Student: How does a binder cover a site where greasy side chains and exposed strand backbone lie between lysines and glutamates? The target is UPF0213 protein lmo0166.

Target sequence: MAKASEHFFYVLKCSDNSYYGGYTTDVLRREAEHNAGIRCKYTKTRRPVKVIHFEKFETRSEATKAEAAFKKLSRKNKDAYLIQREEESE

Starting 94-residue minibinder: QSPEERRFVARAEGILRELQRRGRLRALRRAFRRAARATGNDDFRSMGTVVRSAAEGPVSPRQAAEGLLAAWRYLSPELRRLAVRILEDELRAQ

Predicted starting complex, target first:
Amino acid sequence: MAKASEHFFYVLKCSDNSYYGGYTTDVLRREAEHNAGIRCKYTKTRRPVKVIHFEKFETRSEATKAEAAFKKLSRKNKDAYLIQREEESE
Amino acid sequence: QSPEERRFVARAEGILRELQRRGRLRALRRAFRRAARATGNDDFRSMGTVVRSAAEGPVSPRQAAEGLLAAWRYLSPELRRLAVRILEDELRAQ
């Protein structure tokens, strides 16, 4: 059987208290890459960063749609989203 | 990586591996969530998120311990002690 790829939407909290949303196949590897200044201008100047949320999806398209939806939210609504998703993952 | 950080990672990995074996990683995540709310410190939320990744299976205990270090190293000495106490208290809870 073919090995299933993992698809994650993830959220980082940056050193300036902003959020960064992204897509990855490996959350902790990507966090380490951000902290090394690899492949993201936004977070390079806002290190250290730390993962505060992730969601797993069956496809890349679903994960990137979740990422796009999160990016459109106001800060207030990003905060509310992160609180609600944390409560639901109990 | 300092000697203190190496000691933290080794201890955290051992605790995470044992809690995973006992099916107690969700309880550890909840403890970090409580600490995040009590302190207002998002490093504790991040540590809970790292524990969740190990609980859900995409991340080994070793990888999770290294992820905990990524948040733990930026805590004050007092909050570093709190994080270690949380880990050790959960190990002792059974």
């Amino acid at each position: 059987m073919a090995k299933a790829s993992e698809h994650f939407f993830y959220v980082l909290k940056c050193s300036d208290n902003s959020y960064y949303g992204g897509y990855t196949t490996d959350v902790l590897r990507r966090e380490a890459e951000h902290n090394a200044g690899i492949r993201c201008k936004y977070t390079k100047t806002r290190r250290p960063v730390k993962v505060i949320h992730f969601e797993k999806f069956e496809t890349r398209s679903e994960a990137t749609k979740a990422e796009a939806a999160f990016k459109k939210l106001s800060r207030k609504n990003k905060d509310a989203y992160l609180i609600q998703r944390e409560e639901e993952s109990e | 990586q300092s000697p203190e950080e190496r000691r933290f990672v080794a201890r955290a990995e051992g605790i995470l591996r044992e809690l995973q074996r006992r099916g107690r990683l969700r309880a550890l995540r909840r403890a970090f969530r409580r600490a995040a709310r009590a302190t207002g410190n998002d490093d504790f939320r991040s540590m809970g998120t790292v524990v969740r990744s190990a609980a859900e299976g995409p991340v080994s205990p070793r990888q999770a311990a290294e992820g905990l270090l990524a948040a733990w190293r930026y805590l004050s000495p007092e909050l570093r002690r709190l994080a270690v106490r949380i880990l050790e208290d959960e190990l002792r809870a059974q």

Tutor: It has to bury nonpolar surface while finding partners for the polar groups it takes out of water. Every structure and outcome here is computed rather than measured.

Student: In the binder's third helix, Asp43 forms a salt bridge with target Lys50, while Ser46 touches that lysine and hydrogen-bonds to target Val51's backbone. Does mutating both aspartate 43 and serine 46 to tryptophan weaken the interaction?

Tutor: Yes, predicted binding is far weaker, with no reliable placement on the target. Two bulky rings probably cannot fit, though neither can be blamed alone. The start remains the running best.

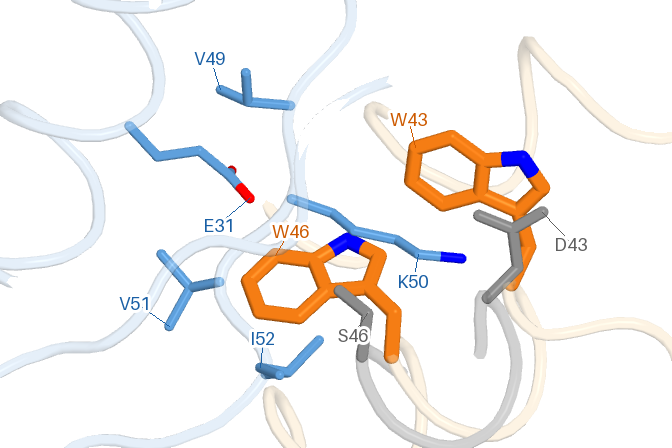
Aspartate 43 and serine 46 to tryptophan near target Lys50 and Val51, with old side chains gray, new ones orange and target residues blue. Throughout, dashed lines are the polar contacts of just the one model drawn; only those that persist from model to model count as bonds in the text.

Student: Binder Thr49 lies against the target strand from Val51 to Phe54, hydrogen-bonding to Ile52's backbone. With threonine 49 to tyrosine, would binding get stronger?

Tutor: No, it is predicted to weaken sharply, leaving no dependable complex. This snug spot likely suits threonine's short reach and has no room for a ring.

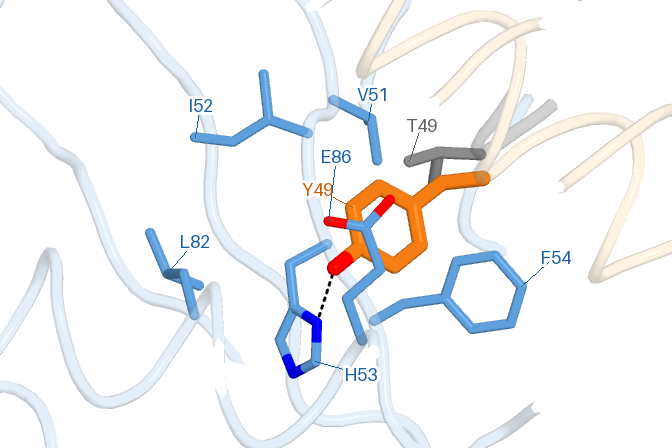
Threonine 49 to tyrosine beside target Val51, Ile52, His53 and Phe54.

Student: In the binder's second helix, Arg29 pairs with target Glu86 and hydrogen-bonds to target Ser89. Explain what arginine 29 to leucine does.

Tutor: It greatly enhances predicted binding, giving a new running best. Leucine only grazes Ser89, but binder Arg26 and Arg33 gain hydrogen bonds there, and binder Arg30 meets target Glu90. Binder Arg45 loses its backbone hydrogen bonds. Perhaps thinning a crowd of arginines lets the others settle better.

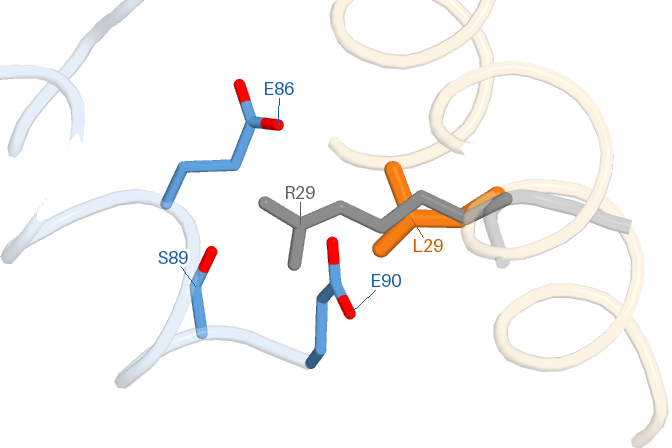
Arginine 29 to leucine near target Glu86, Ser89 and Glu90.

Student: Binder Asp42 pairs with target Lys13, and binder Ser53 touches target Phe54. What do aspartate 42 to leucine and serine 53 to threonine do to affinity?

Tutor: They leave predicted affinity about the same and are not kept. Leucine rests against Lys13, and threonine adds target Leu28. New packing may offset the lost salt bridge.

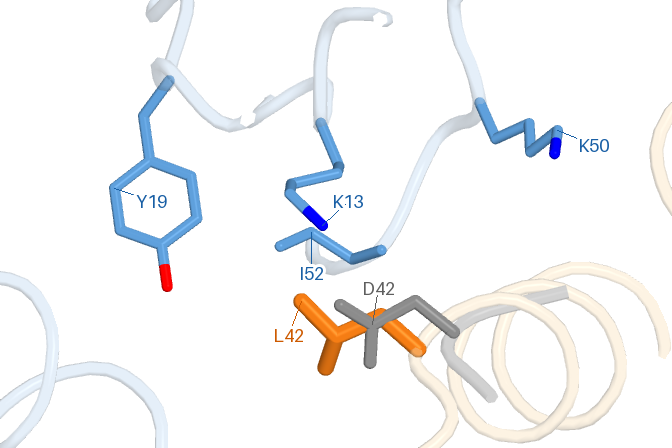
Aspartate 42 to leucine near target Lys13, Tyr19 and Lys50.

Student: Binder Arg45 lies against target Ile52 and pairs with target Glu86. Does arginine 45 to glutamine weaken the interaction?

Tutor: Yes, severely in the prediction, and no convincing arrangement emerges. Shorter, neutral glutamine presumably cannot replace that salt bridge.

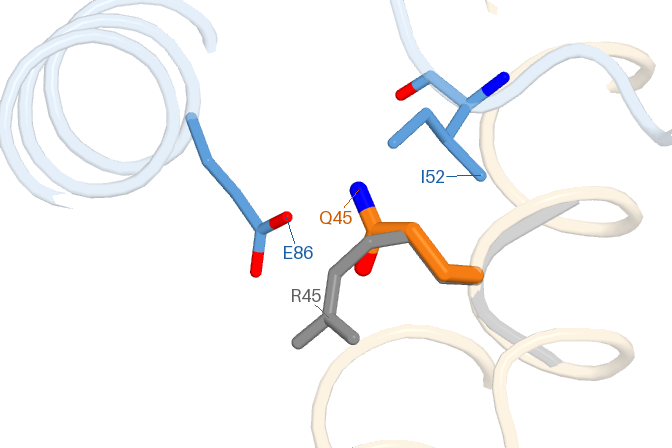
Arginine 45 to glutamine, overlaid on the earlier pose, near target Ile52 and Glu86.

Student: The binder's Asp42 and Asp43 pair with target Lys13 and Lys50. With aspartate 42 to tryptophan and aspartate 43 to glutamine, would binding strengthen?

Tutor: No, modelled binding becomes far weaker. Tryptophan touches both lysines and target Ile52, and glutamine touches Lys50, but both salt bridges vanish. Packing seems a poor substitute for the two charges together.

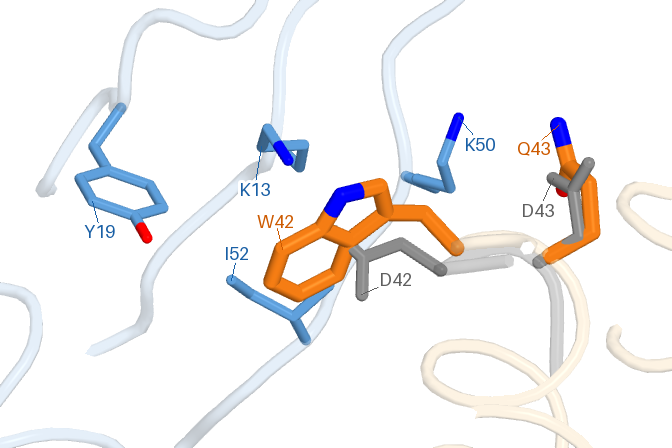
Aspartate 42 to tryptophan and aspartate 43 to glutamine near target Lys13, Lys50 and Ile52.

Student: Pro58, in a binder loop, touches target Glu6. Explain the effect of proline 58 to valine.

Tutor: It enhances predicted binding and joins Leu29 in the running best. Valine settles against target Phe8, although binder Val59 leaves target Leu28. An aromatic ring is plausibly a better partner for a nonpolar side chain than glutamate is.

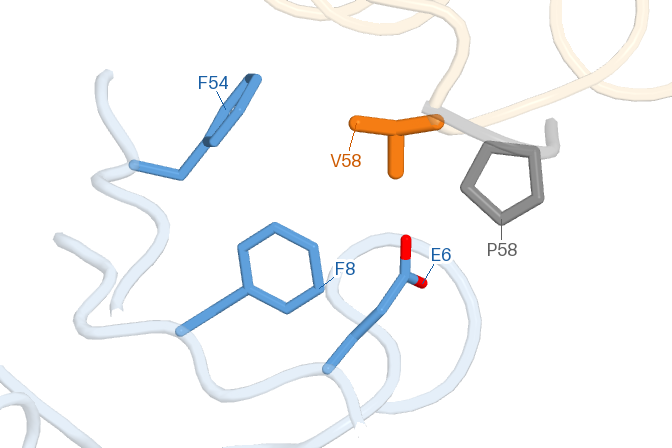
Proline 58 to valine near target Glu6 and Phe8.

Student: Binder Arg52 touches target Phe54 and Ser89 and hydrogen-bonds to Phe54's backbone. What does arginine 52 to tryptophan do to affinity?

Tutor: It reduces predicted affinity greatly. The ring adds contact with target His53, but the hydrogen bond goes. A flexible, positive side chain may suit this spot better.

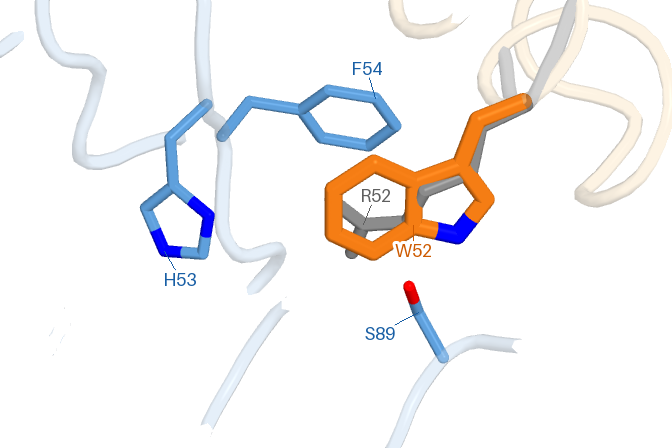
Arginine 52 to tryptophan near target His53, Phe54 and Ser89.

Student: Binder Val50 just brushes target Leu28. Does valine 50 to methionine weaken the interaction?

Tutor: Yes, the computed interaction is much weaker. Methionine reaches target Leu28 and Val51, while binder Thr49 loses its contact with Val51. The longer chain may displace a well-seated neighbour.

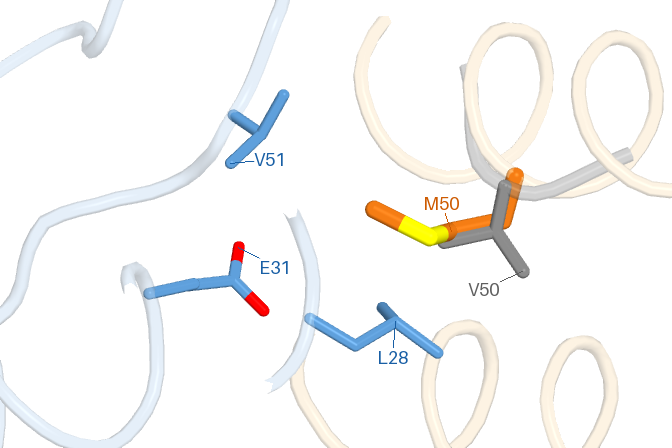
Valine 50 to methionine near target Leu28 and Val51.

Student: Binder Ser46 still hydrogen-bonds to target Val51's backbone. If the binder carried serine 46 to aspartate, would it bind more strongly?

Tutor: No, expected binding drops steeply, and its position becomes uncertain. Together with the tryptophan round, this suggests a tight space that tolerates neither bulk nor buried charge.

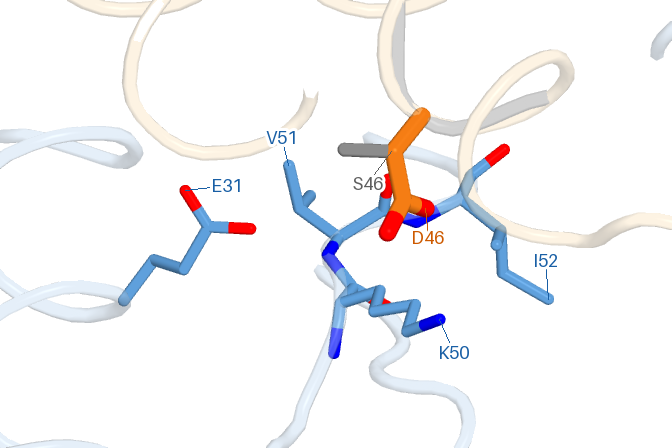
Serine 46 to aspartate, overlaid on the earlier pose, near target Glu31 and Val51.

Student: Binder Asp42 and Arg45 form salt bridges with target Lys13 and Glu86. Explain what aspartate 42 to valine with arginine 45 to asparagine does.

Tutor: The pair badly impairs predicted binding, with no trustworthy fit. Losing arginine could be enough, judging from glutamine at 45, but this round cannot separate the mutations.

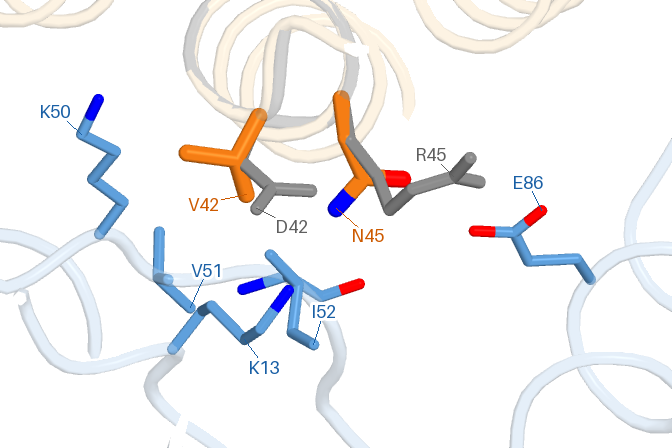
Aspartate 42 to valine and arginine 45 to asparagine, overlaid on the earlier pose, near target Lys13 and Glu86.

Student: Binder Glu56 skims target Phe54, while binder Asp42 holds target Lys13. What do aspartate 42 to glutamate and glutamate 56 to arginine do to affinity?

Tutor: They reduce computed affinity sharply, and no clear binding mode remains. The longer acid or the reversed charge could be responsible; the contacts cannot say.

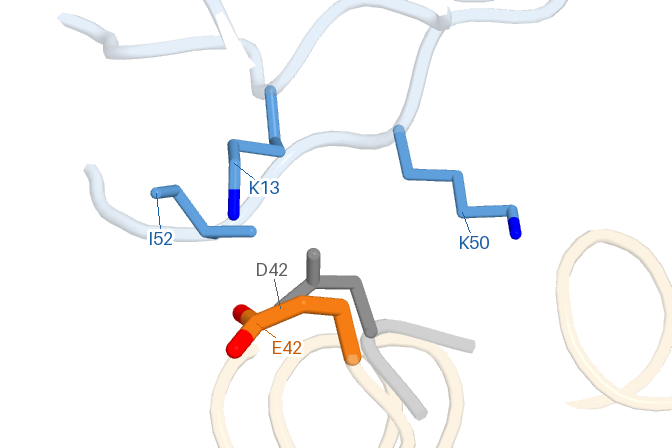
Aspartate 42 to glutamate near target Lys13 and Lys50.

Student: Back to binder Arg52 and its bond to target Phe54's backbone. Does arginine 52 to leucine weaken the interaction?

Tutor: Yes, it weakens the predicted interaction. Leucine still touches target Phe54 and Ser89, so the missing hydrogen bond or charge is the likely cost.

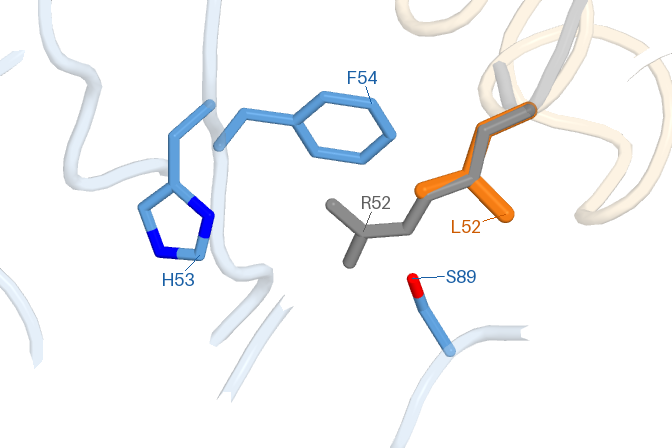
Arginine 52 to leucine near target Phe54 and Ser89.

Student: Binder Ala31, in the second helix, has no steady target contact, and binder Val58 rests on target Phe8. With alanine 31 and valine 58 both mutated to serine, would binding strengthen?

Tutor: No, it is predicted to weaken. Ser58 trades Phe8 for a hydrogen bond to target Glu6, and Ser31 still lacks a partner. Lost nonpolar packing may matter, though serine could also destabilize the helix.

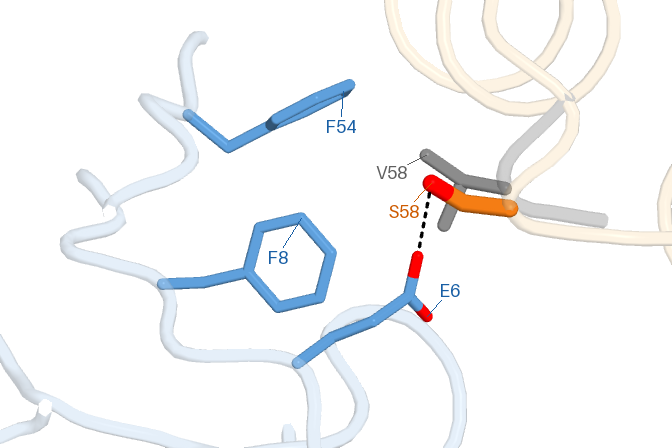
Valine 58 to serine near target Glu6 and Phe8.

Student: Binder Arg52 and Ser53 both touch target Phe54. Explain what arginine 52 to lysine with serine 53 to leucine does.

Tutor: It enhances modelled binding, and both enter the running best. Lysine loses the backbone hydrogen bond but keeps the charge and packing, while leucine spans target Val27, Leu28 and Phe54. Covering that greasy patch plausibly helps, though neither mutation is tested alone.

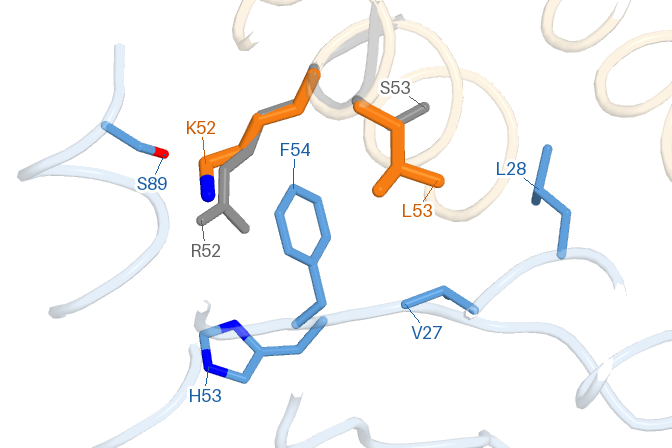
Arginine 52 to lysine and serine 53 to leucine near target Val27, Leu28 and Phe54.

Student: Binder Arg33 hydrogen-bonds to target Glu86 and Ser89 and pairs with target Glu90. What does arginine 33 to methionine do to affinity?

Tutor: Predicted affinity is essentially unchanged, so arginine stays. Methionine still lies against both glutamates, and binder Arg37 gains a salt bridge to Glu86, which may compensate.

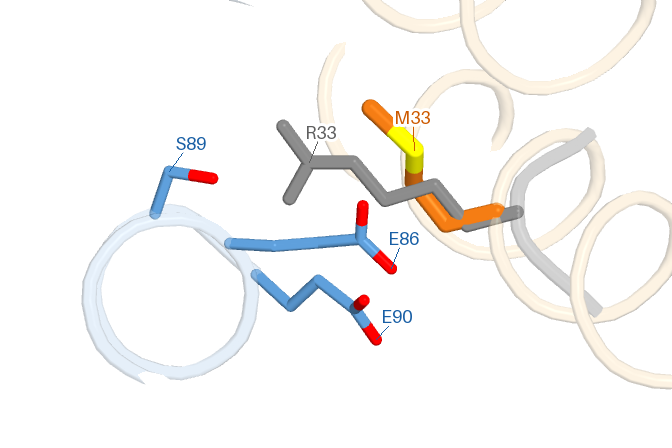
Arginine 33 to methionine near target Glu86, Ser89 and Glu90.

Student: Gln63, in the binder's fourth helix, hardly reaches target Leu28. Does glutamine 63 to glycine weaken the interaction?

Tutor: No, the modelled interaction is essentially unaffected, and the running best stands. Glycine's contact is just as marginal, suggesting that this side chain contributes little.

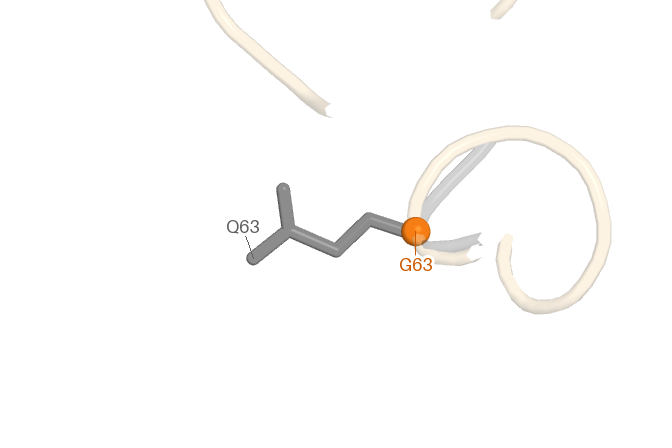
Glutamine 63 to glycine, with no target residue close enough to draw.

Student: Binder Leu53 covers target Val27, Leu28 and Phe54. With leucine 53 to isoleucine, would binding get stronger?

Tutor: No, predicted binding is far weaker. Isoleucine touches the same three residues, so its contacts don't explain the drop, although binder Lys52 loses target Ser89. Branching beside the backbone may fit less well; threonine, similarly branched, brings no gain in its paired round.

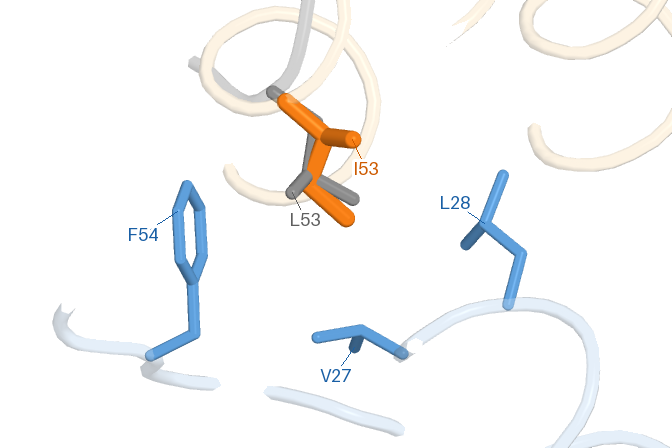
Leucine 53 to isoleucine near target Val27, Leu28 and Phe54.

Student: Which design is best overall?

Tutor: The one carrying arginine 29 to leucine, proline 58 to valine, arginine 52 to lysine and serine 53 to leucine. Its predicted binding is far better than the start's, and its interface is confidently modelled.

Final sequence: QSPEERRFVARAEGILRELQRRGRLRALLRAFRRAARATGNDDFRSMGTVVKLAAEGVVSPRQAAEGLLAAWRYLSPELRRLAVRILEDELRAQ

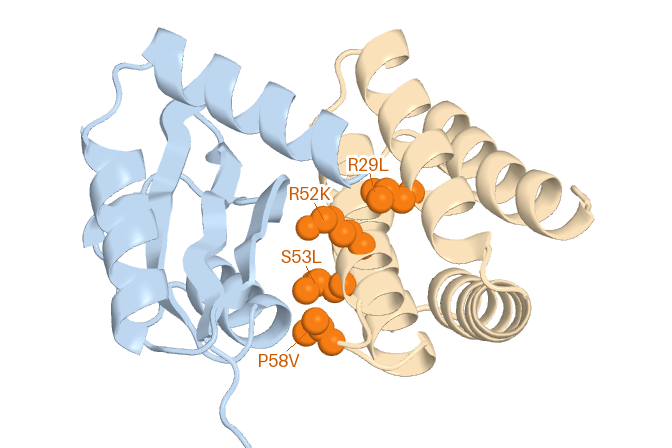
The final complex, with the target pale blue, the binder pale orange and side chains that differ from the start as orange spheres.

Student: What does this target want from a binder?

Tutor: The predictions favor a helix laid along the target's strand, with small hydroxyl-bearing residues at binder positions 46 and 49 bonding to its backbone, and a compact valine at 50. Around these they favor matched charges: binder Arg45 for target Glu86, and binder acids at 42 and 43 for the lysines, though 42 appears able to take leucine.

They also favor binder Leu53 on the greasy patch, alongside a flexible positive residue at 52, and binder Val58 against target Phe8. In the binder's second helix, leucine is preferred at 29, while nearby arginines meet the target's acidic tail. They disfavor added bulk along the strand, an acid at 46, a shorter neutral residue at 45, removing both acids together, and isoleucine in place of Leu53.